# Editing a nanobody against UPF0122 protein FTV88_2031

The target was UPF0122 protein FTV88_2031, from Eubacteriales.

Target sequence: MVEESSLDKFNRMNLLIDFYGQLLTERQRQVLSLYYEDNLSLGEIAADFSVSRQAIFDLLKRAEKLLEGYEEKLGLVNRWQQERAKLIDMVKDMEDTLRQRDWSKMEDLVQSFSKAIEEGRE

Starting nanobody, numbered sequentially rather than by an antibody scheme: EVQLVESGGGVVQPGRSLRLSCAASGFTFSSYRMHWVRQAPGKGLEWIGWINSGGSTDYNPSLKSLVTISRDDSTNTLYLQMNSLRAEDTAIYYCARVPRSFFSPGRWYWGKGTLVTVSS

Predicted starting complex, target first:
């Protein structure tokens, strides 16, 4: 079984790439994609680019540092995760409200949920 | 393909004003919230503000008195007006489009940036 923290790092890096990847150089994006999206090893990537494994490692490490720095300043991933967590909590409230068969409260919760989605779209 | 192209950067003297443009293509511009972000040499990113589809804006409190964001949906163009420029406003200025998907990570689209140098 893959360690949960290892899966969390890959998922986090893919989020950072989605949010900030276009701020990186083309080579940085390519190496990150091969490593985190396509699961190539450092050696395989090095062969593809005809450079040393150390060169790929250094490029990857620098690109990762840039992505984390962008997130430190803008917090866009953290904001998205917080908004997503709020929506999950709303679904839990709907489940409880459904068990109580409180249809008036259910209408209110659905309206709140719709508003939260529209605010994230604007 | 979604494209964002900033323009209007260059060398400008302190105290002057400058308007940057961001030409958008490949999507329904009028439906999206847009951001301006800048990065001074050797510094981290700094959020400037956003403008939504309805024209409402919000700004970084430290910059609010110095900047104005506007949009022209008929020309698919986003604008950043900057006044009373100072040396510390030297930066690469980026426009960005926010993804509309709320349940899955969506891609932010960034322009390549336009350099503004404030120098006497």
């Amino acid at each position: 079984m893959v360690e949960e923290s290892s899966l969390d790092k890959f998922n986090r890096m893919n989020l950072l790439i989605d949010f900030y990847g276009q701020l990186l150089t083309e080579r940085q994006r390519q190496v990150l994609s091969l490593y985190y999206e396509d699961n190539l090893s450092l050696g395989e990537i090095a062969a593809d680019f005809s450079v040393s494994r150390q060169a790929i490692f250094d490029l990857l490490k620098r690109a990762e540092k840039l992505l984390e720095g962008y997130e430190e300043k803008l917090g866009l991933v953290n904001r998205w995760q917080q908004e997503r967590a709020k929506l999950i909590d709303m679904v839990k409230d709907m489940e409880d409200t459904l068990r109580q068969r409180d249809w008036s409260k259910m209408e209110d919760l659905v309206q709140s949920f719709s508003k939260a989605i529209e605010e994230g779209r604007e | 393909e979604v494209q964002l192209v900033e323009s209007g950067g260059g060398v400008v003297q302190p105290g002057r004003s400058l308007r940057l443009s961001c030409a958008a293509s490949g999507f329904t511009f009028s439906s999206y919230r847009m951001h301006w972000v800048r990065q001074a040499p050797g510094k981290g990113l700094e959020w400037i503000g956003w403008i939504n589809s309805g024209g409402s804006t919000d700004y970084n409190p430290s910059l609010k008195s110095l900047v104005t964001i506007s949009r022209d949906d008929s020309t698919n163009t986003l604008y950043l007006q900057m006044n009373s420029l100072r040396a510390e406003d030297t930066a690469i200025y980026y426009c960005a489009r926010v993804p509309r998907s709320f349940f899955s990570p969506g891609r932010w689209y960034w322009g390549k940036g336009t350099l503004v140098t404030v120098s006497s």

All structures and effects on binding here were predicted by computation, and none was measured.

Variant 1. Trp108Asp + Tyr109Gln was a poorer predicted binder than the starting parent sequence. In the nanobody's CDR3 loop, Trp108 had rested against the target's Phe19 and Leu76. Aspartate kept a backbone hydrogen bond to target Asp18 and the Phe19 contact but lost Leu76, while Gln109 gained a hydrogen bond to target Gln22. A short, charged side chain probably covered this hydrophobic patch less well.

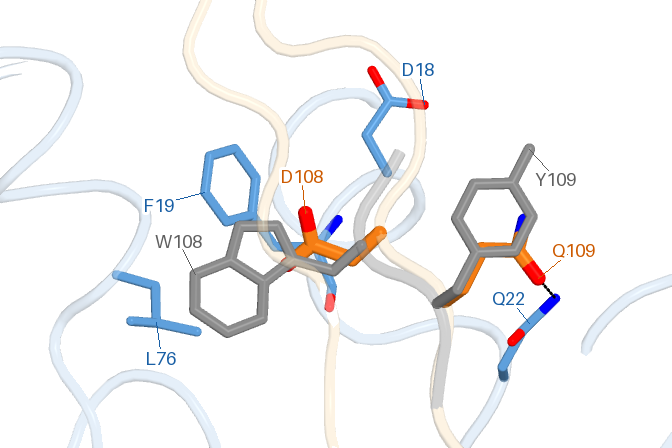
Trp108Asp + Tyr109Gln, with old side chains in gray, new ones in orange, and target Asp18, Phe19, Gln22 and Leu76 in blue. Each close-up shows one of several predicted models, with close polar atoms joined by dashes; some don't hold up in repeat predictions, and the text doesn't count them.

Variant 2. Phe102Asp + Pro105Val was disfavored by the calculation. Phe102 in CDR3 had lain against target Glu83, Leu87, Ile117 and Gly120, whereas aspartate found no lasting partner. Pro105 had met target Leu15 and Trp80, but valine only grazed Trp80. Binder Trp108 also lost its backbone bond to target Asp18. Reduced nonpolar contact at either edited position could explain the loss.

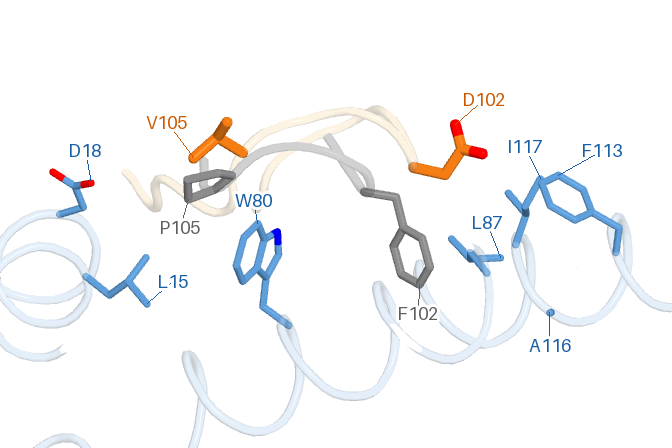
Phe102Asp + Pro105Val beside target Leu15, Trp80, Leu87 and Ile117.

Variant 3. Pro99Gln + Phe102Gly + Trp108Glu ranked far worse than the parent sequence. The nanobody could not be placed reliably on the target, leaving no new contacts to interpret. Removing two aromatic side chains from the interface was a plausible cause, although replacing the rigid Pro99 may also have changed the shape of CDR3.

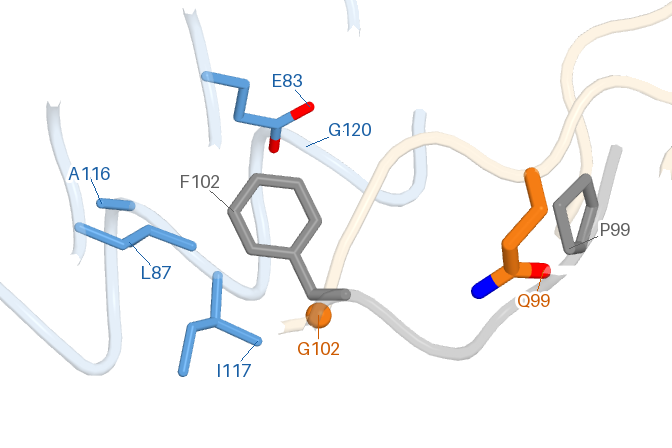
Phe102Gly and Pro99Gln with target Glu83, Leu87, Ile117 and Gly120.

Variant 4. Phe103Tyr + Tyr109Thr left the ranking about level, and the parent sequence stayed. Position 103 gave up its hydrophobic contacts with target Phe113 and Ile117 and only brushed Arg84, while 109 remained at the fringe of target Gln22. New contacts elsewhere, including a salt bridge from binder Arg107 to target Glu37, may have compensated.

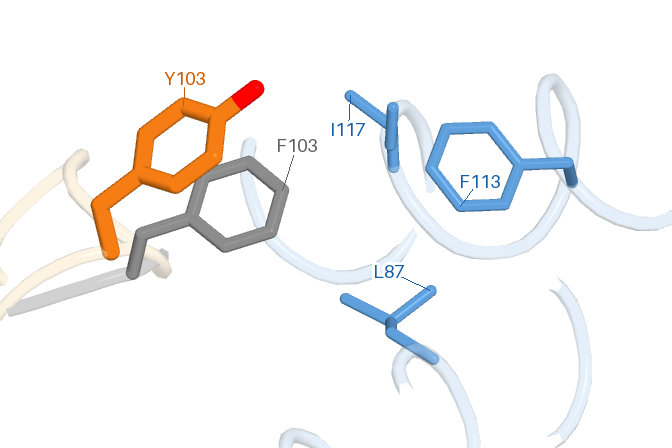
Phe103Tyr near target Leu87, Phe113 and Ile117.

Variant 5. Phe102His + Phe103Thr + Tyr109Ser made no clear difference to predicted binding and was not kept. Histidine still reached target Leu87 and hydrogen-bonded to the backbone of Gly120 and Arg121. Thr103 lost target Phe113 and Ile117, Ser109 stayed peripheral, and binder Arg33 gained a salt bridge to target Glu122. Polar contacts appeared to offset the lost hydrophobic ones.

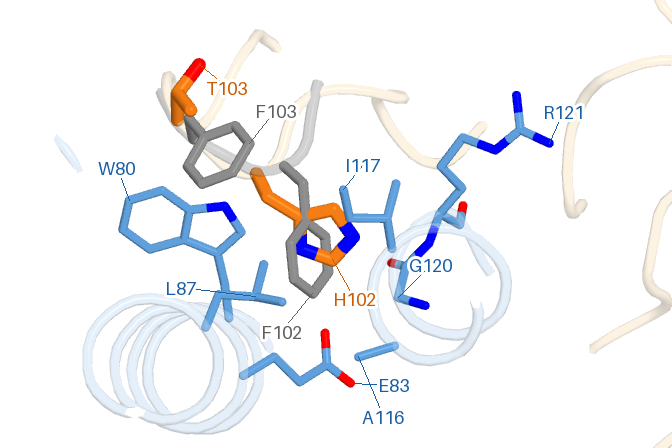
Phe102His and Phe103Thr among target Trp80, Leu87, Ile117, Gly120 and Arg121.

Variant 6. Arg33Thr + Phe102Gly + Ser104Asn was expected to be a weaker binder. Threonine in CDR1 removed a positive charge near target Arg79 and still touched Glu122, while Asn104, like serine, hardly engaged target Trp80. Gly102 preserved the backbone hydrogen bond to Trp80 but none of the ring's packing, which seemed the likeliest cost.

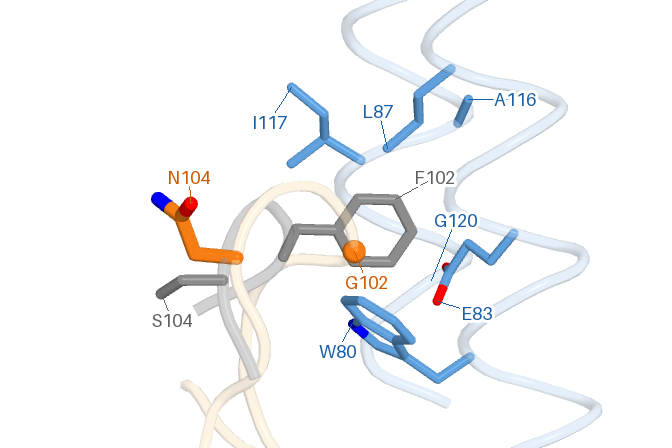
Phe102Gly and Ser104Asn with target Trp80, Glu83, Leu87 and Ile117.

Variant 7. Pro99Val + Ser104Glu + Arg107Gln brought a large predicted loss. All three original residues had made only glancing contact with the target, and the variant gave no trustworthy binding geometry, so the contacts did not explain the result. These positions may have mattered through the shape or charge of CDR3.

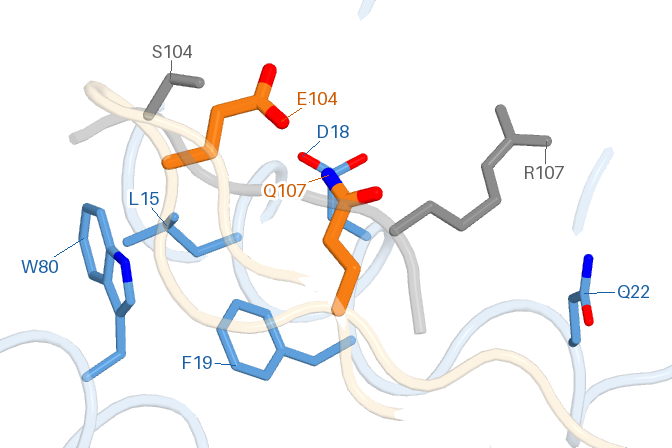
Ser104Glu and Arg107Gln, with the variant laid onto the parent's pose, near target Asp18, Gln22 and Trp80.

Variant 8. Phe102Glu + Gly106Tyr + Tyr109Asn was strongly disfavored by the calculation, and its placement on the target was uncertain. Glutamate put a negative charge where a ring had met target Leu87, Ile117 and the acidic Glu83, a likely mismatch. Tyrosine also added considerable bulk near target Asp18 and Phe19, and the effects could not be separated.

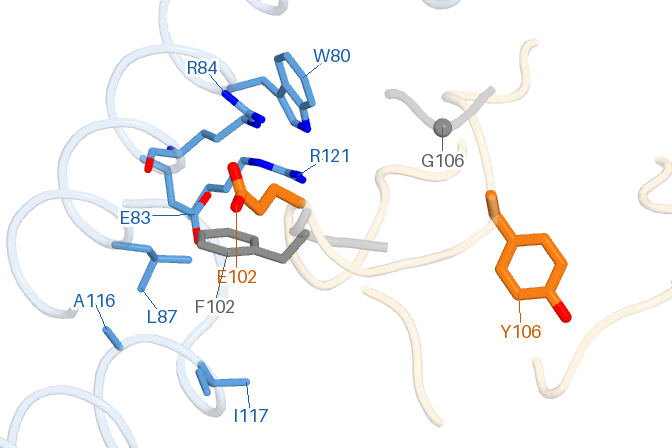
Phe102Glu and Gly106Tyr with target Trp80, Glu83, Arg84, Leu87 and Ile117.

Variant 9. Ser101Ala + Ser104Arg + Arg107Ile ranked worse. In the parent sequence, both serines had skimmed target Trp80, and Arg107 had lightly touched target Asp18 and Gln22. No dependable complex emerged for the variant, and such faint original contacts offered no clear explanation.

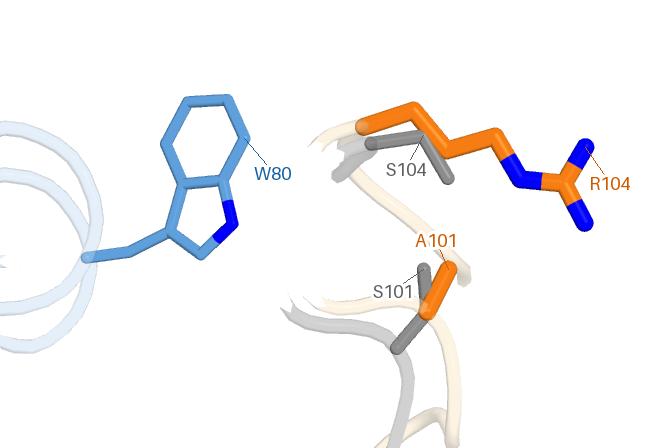
Ser101Ala and Ser104Arg beside target Trp80.

Variant 10. Arg33Phe + Pro99Glu was a much poorer predicted binder, with no well-defined position on the target. Arg33 had hydrogen-bonded to the backbone of target Glu122, something a phenylalanine side chain cannot do. Pro99 had contributed little direct contact, but its replacement again accompanied a large loss, suggesting a role in bracing the loop.

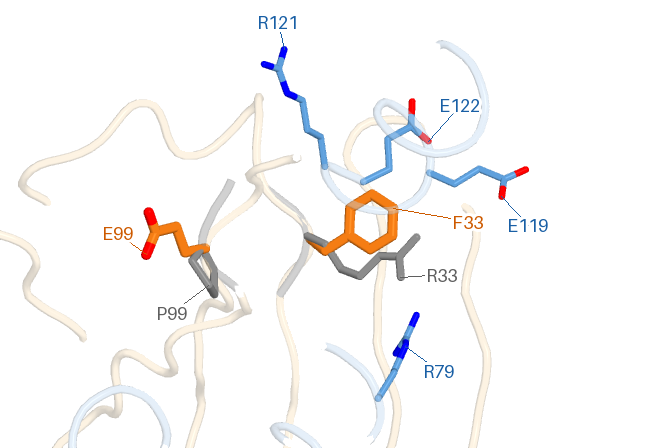
Arg33Phe + Pro99Glu, with the variant laid onto the parent's pose, near target Arg79, Glu119, Arg121 and Glu122.

Variant 11. With Arg33Tyr + Pro99Glu + Ser104Gly + Trp108Phe, the nanobody was expected to bind far more weakly. The modelled complex was too uncertain to read. Losing a proline and adding a glycine could have loosened CDR3, and phenylalanine offered less surface than tryptophan for target Phe19 and Leu76, but no single edit could be blamed.

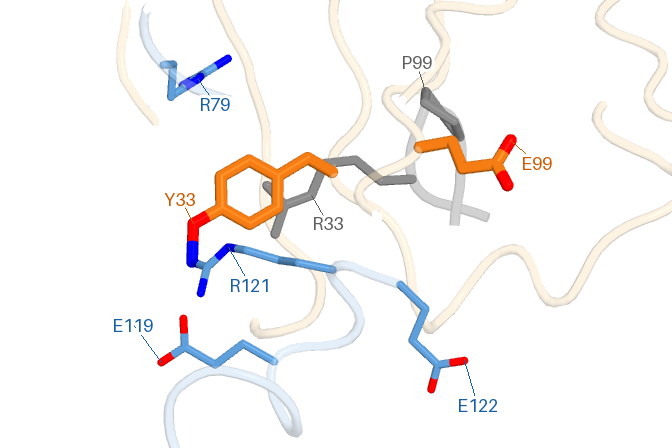
Arg33Tyr and Pro99Glu with target Arg79, Glu119, Arg121 and Glu122.

Variant 12. Arg33Tyr + Phe102Tyr + Gly106Ile was a better predicted binder and became the parent sequence. Tyr33 removed the like-charge pairing with target Arg79, lay against Arg121 and Glu122, and hydrogen-bonded to the Glu118 backbone. Tyr102 retained target Glu83 and Leu87, lost Ile117 and bonded to the Gly120 backbone. Where glycine had offered almost nothing, Ile106 met target Asp18, Phe19 and Trp80. Binder Pro105 lost its packing, while Arg107 gained a salt bridge to target Asp18. Charge relief and added nonpolar surface may both have helped.

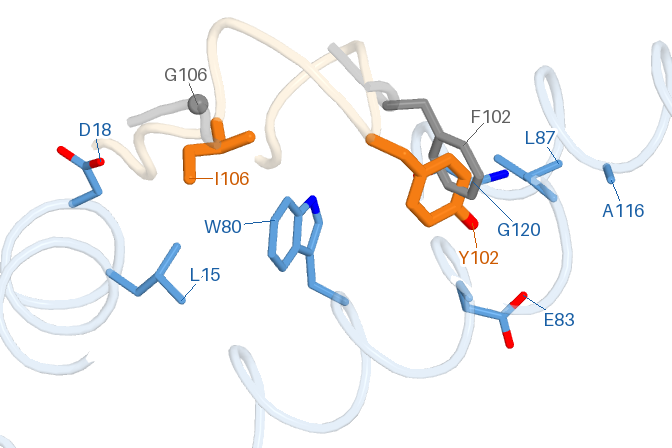
Phe102Tyr and Gly106Ile among target Asp18, Trp80, Glu83, Leu87 and Gly120.

Variant 13. Trp50Lys + Arg100Lys ranked about the same as the new parent sequence and was not carried forward. Lys50 in CDR2 kept tryptophan's contact with target Glu122 and added a salt bridge. Lys100 made only marginal contact with target Arg121, where arginine had placed a like charge nearby. The salt bridge may have done little more than repay the cost of shedding water.

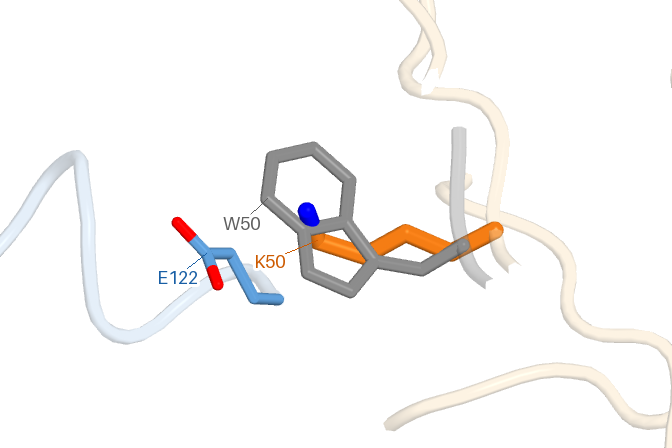
Trp50Lys next to target Glu122.

Variant 14. Val98Ala + Arg100Trp + Phe103Tyr + Ile106Met was favored by the calculation, and all four edits entered the parent sequence. Trp100 lay against target Arg121 and bonded to it through its own backbone. Aromatic rings pair well with arginine, so this plausibly turned repulsion into attraction, though the edit was not tested alone. Met106 kept target Phe19 and Trp80 but not Asp18, Ala98 remained peripheral, and Tyr103 lost the contact with target Arg84 that Phe103 had by then adopted. Binder Tyr33 gained a hydrogen bond to target Glu118.

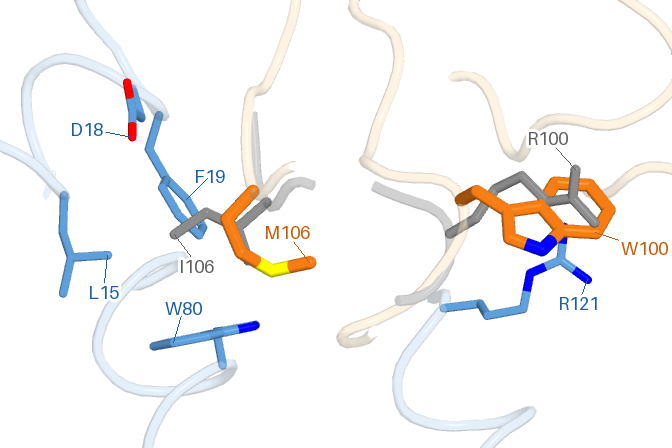
Ile106Met and Arg100Trp with target Asp18, Phe19, Trp80 and Arg121.

Variant 15. Tyr102Phe + Tyr103Phe produced a predicted gain, restoring both original phenylalanines to the parent sequence. In the preceding complex, Tyr102 had rested only on target Ile117, and Tyr103 had lacked a consistent partner. Now Phe102 nestled against target Trp80, Glu83, Arg84 and Leu87, while Phe103 took over Ile117. Without their hydroxyls, the rings probably settled more easily onto the nonpolar parts of these helices.

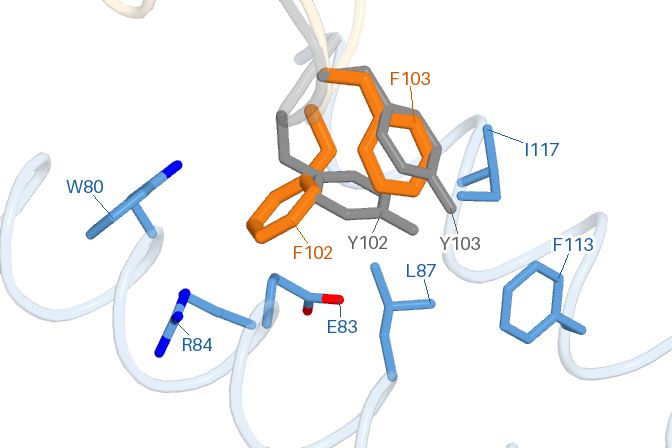
Tyr102Phe + Tyr103Phe beside target Trp80, Glu83, Arg84, Leu87 and Ile117.

Variant 16. Ala98Asn + Pro99Glu + Phe102Leu ranked far worse. Asn98 added hydrogen bonds to the backbone of target Arg121 and Glu122, but Glu99 found no stable partner, and Leu102 retained only target Arg84 from the ring's former neighbors. Binder Trp100 and Trp108 lost their backbone bonds to the target, and Phe103 left target Ile117. Such widespread changes suggested that CDR3 had shifted.

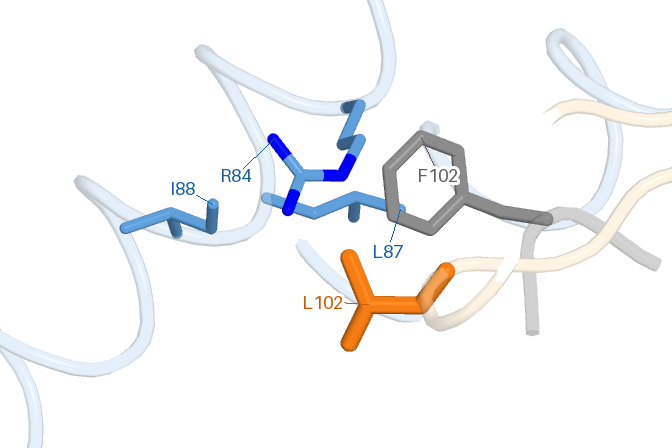
Phe102Leu, with the old binder laid onto the new pose, near target Arg84, Leu87 and Ile88.

Variant 17. Ser101Arg + Phe102Leu was expected to be a much weaker binder. Unlike the largely unengaged serine, Arg101 reached target Trp80 and formed a salt bridge with Glu83, both former partners of Phe102. Leu102 held only target Leu87. Binder Tyr33 lost its hold on target Glu118, and Trp100 its backbone bond to target Arg121. The new charge pair apparently could not make up for these losses.

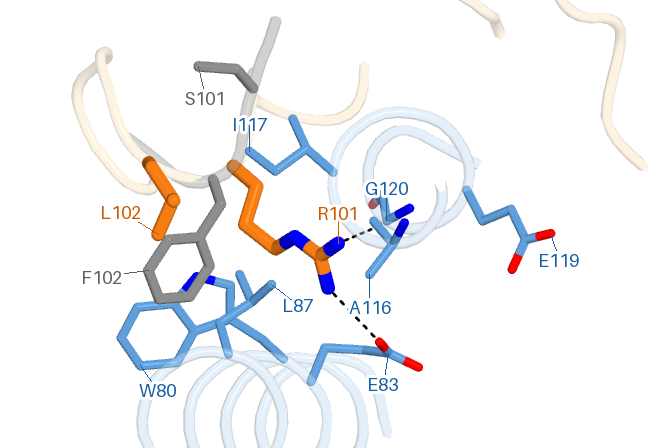
Ser101Arg + Phe102Leu among target Trp80, Glu83, Leu87, Ala116 and Gly120.

Variant 18. His35Arg + Phe102Tyr gave a predicted loss, leaving the parent sequence unchanged. His35 had scarcely reached the target. Arginine bonded to the backbone of target Arg121 and Glu122 but brought a positive charge close to Arg79. Tyr102 exchanged target Arg84 for Gly120, and binder Tyr33 no longer leaned on target Glu118. Charge repulsion, the added hydroxyl or both could have been responsible.

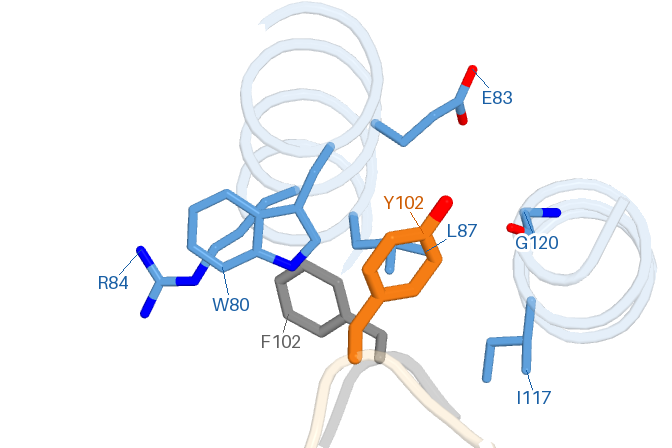
Phe102Tyr with target Trp80, Glu83, Arg84, Leu87 and Gly120.

The best design overall was variant 15, a far better predicted binder than the starting nanobody, with a confidently modelled interface. Its net edits were Arg33Tyr + Val98Ala + Arg100Trp + Gly106Met.

Final sequence: EVQLVESGGGVVQPGRSLRLSCAASGFTFSSYYMHWVRQAPGKGLEWIGWINSGGSTDYNPSLKSLVTISRDDSTNTLYLQMNSLRAEDTAIYYCARAPWSFFSPMRWYWGKGTLVTVSS

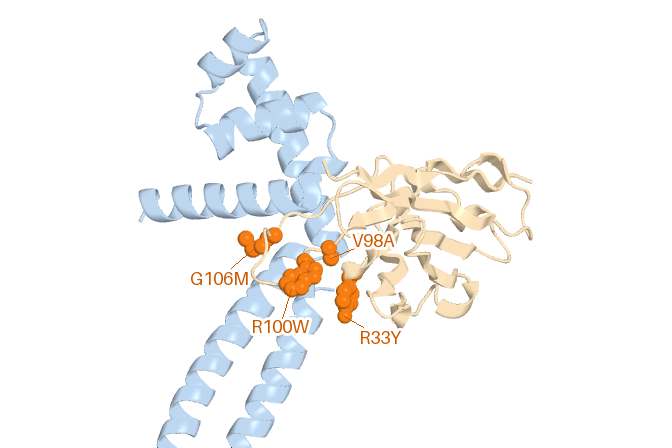
The final complex, with the target in pale blue, the binder in pale orange and side chains that differ from the start as orange spheres.

Against this target, the predictions favored a CDR3 rich in aromatic and nonpolar side chains. Binder Phe102 covered the target helix from Trp80 to Leu87, and Phe103 met target Ile117, although 103 was the more tolerant position. Isoleucine or methionine at 106 reached target Phe19 and Trp80. Trp108 covered target Phe19 and Leu76, with its backbone and the neighboring Arg107 both holding target Asp18. The unedited framework residues Val37, Leu45, Tyr94 and Trp110 covered another hydrophobic patch around target Tyr20, Leu23, Tyr70 and Leu74.

Near the target's Arg79 and Arg121, the calculation preferred designs with neutral aromatics, tyrosine at 33 and tryptophan at 100, in place of arginines. It disfavored every variant with an acid, glycine or leucine at 102, and every variant that replaced Pro99, Ser104 or Trp108. Because edits always came in groups, these remained patterns rather than isolated effects. Overall, the predictions favored preserving the loop's aromatic contacts and backbone hydrogen bonds and keeping positive charge away from those target arginines, while an extra salt bridge was no assurance of a gain.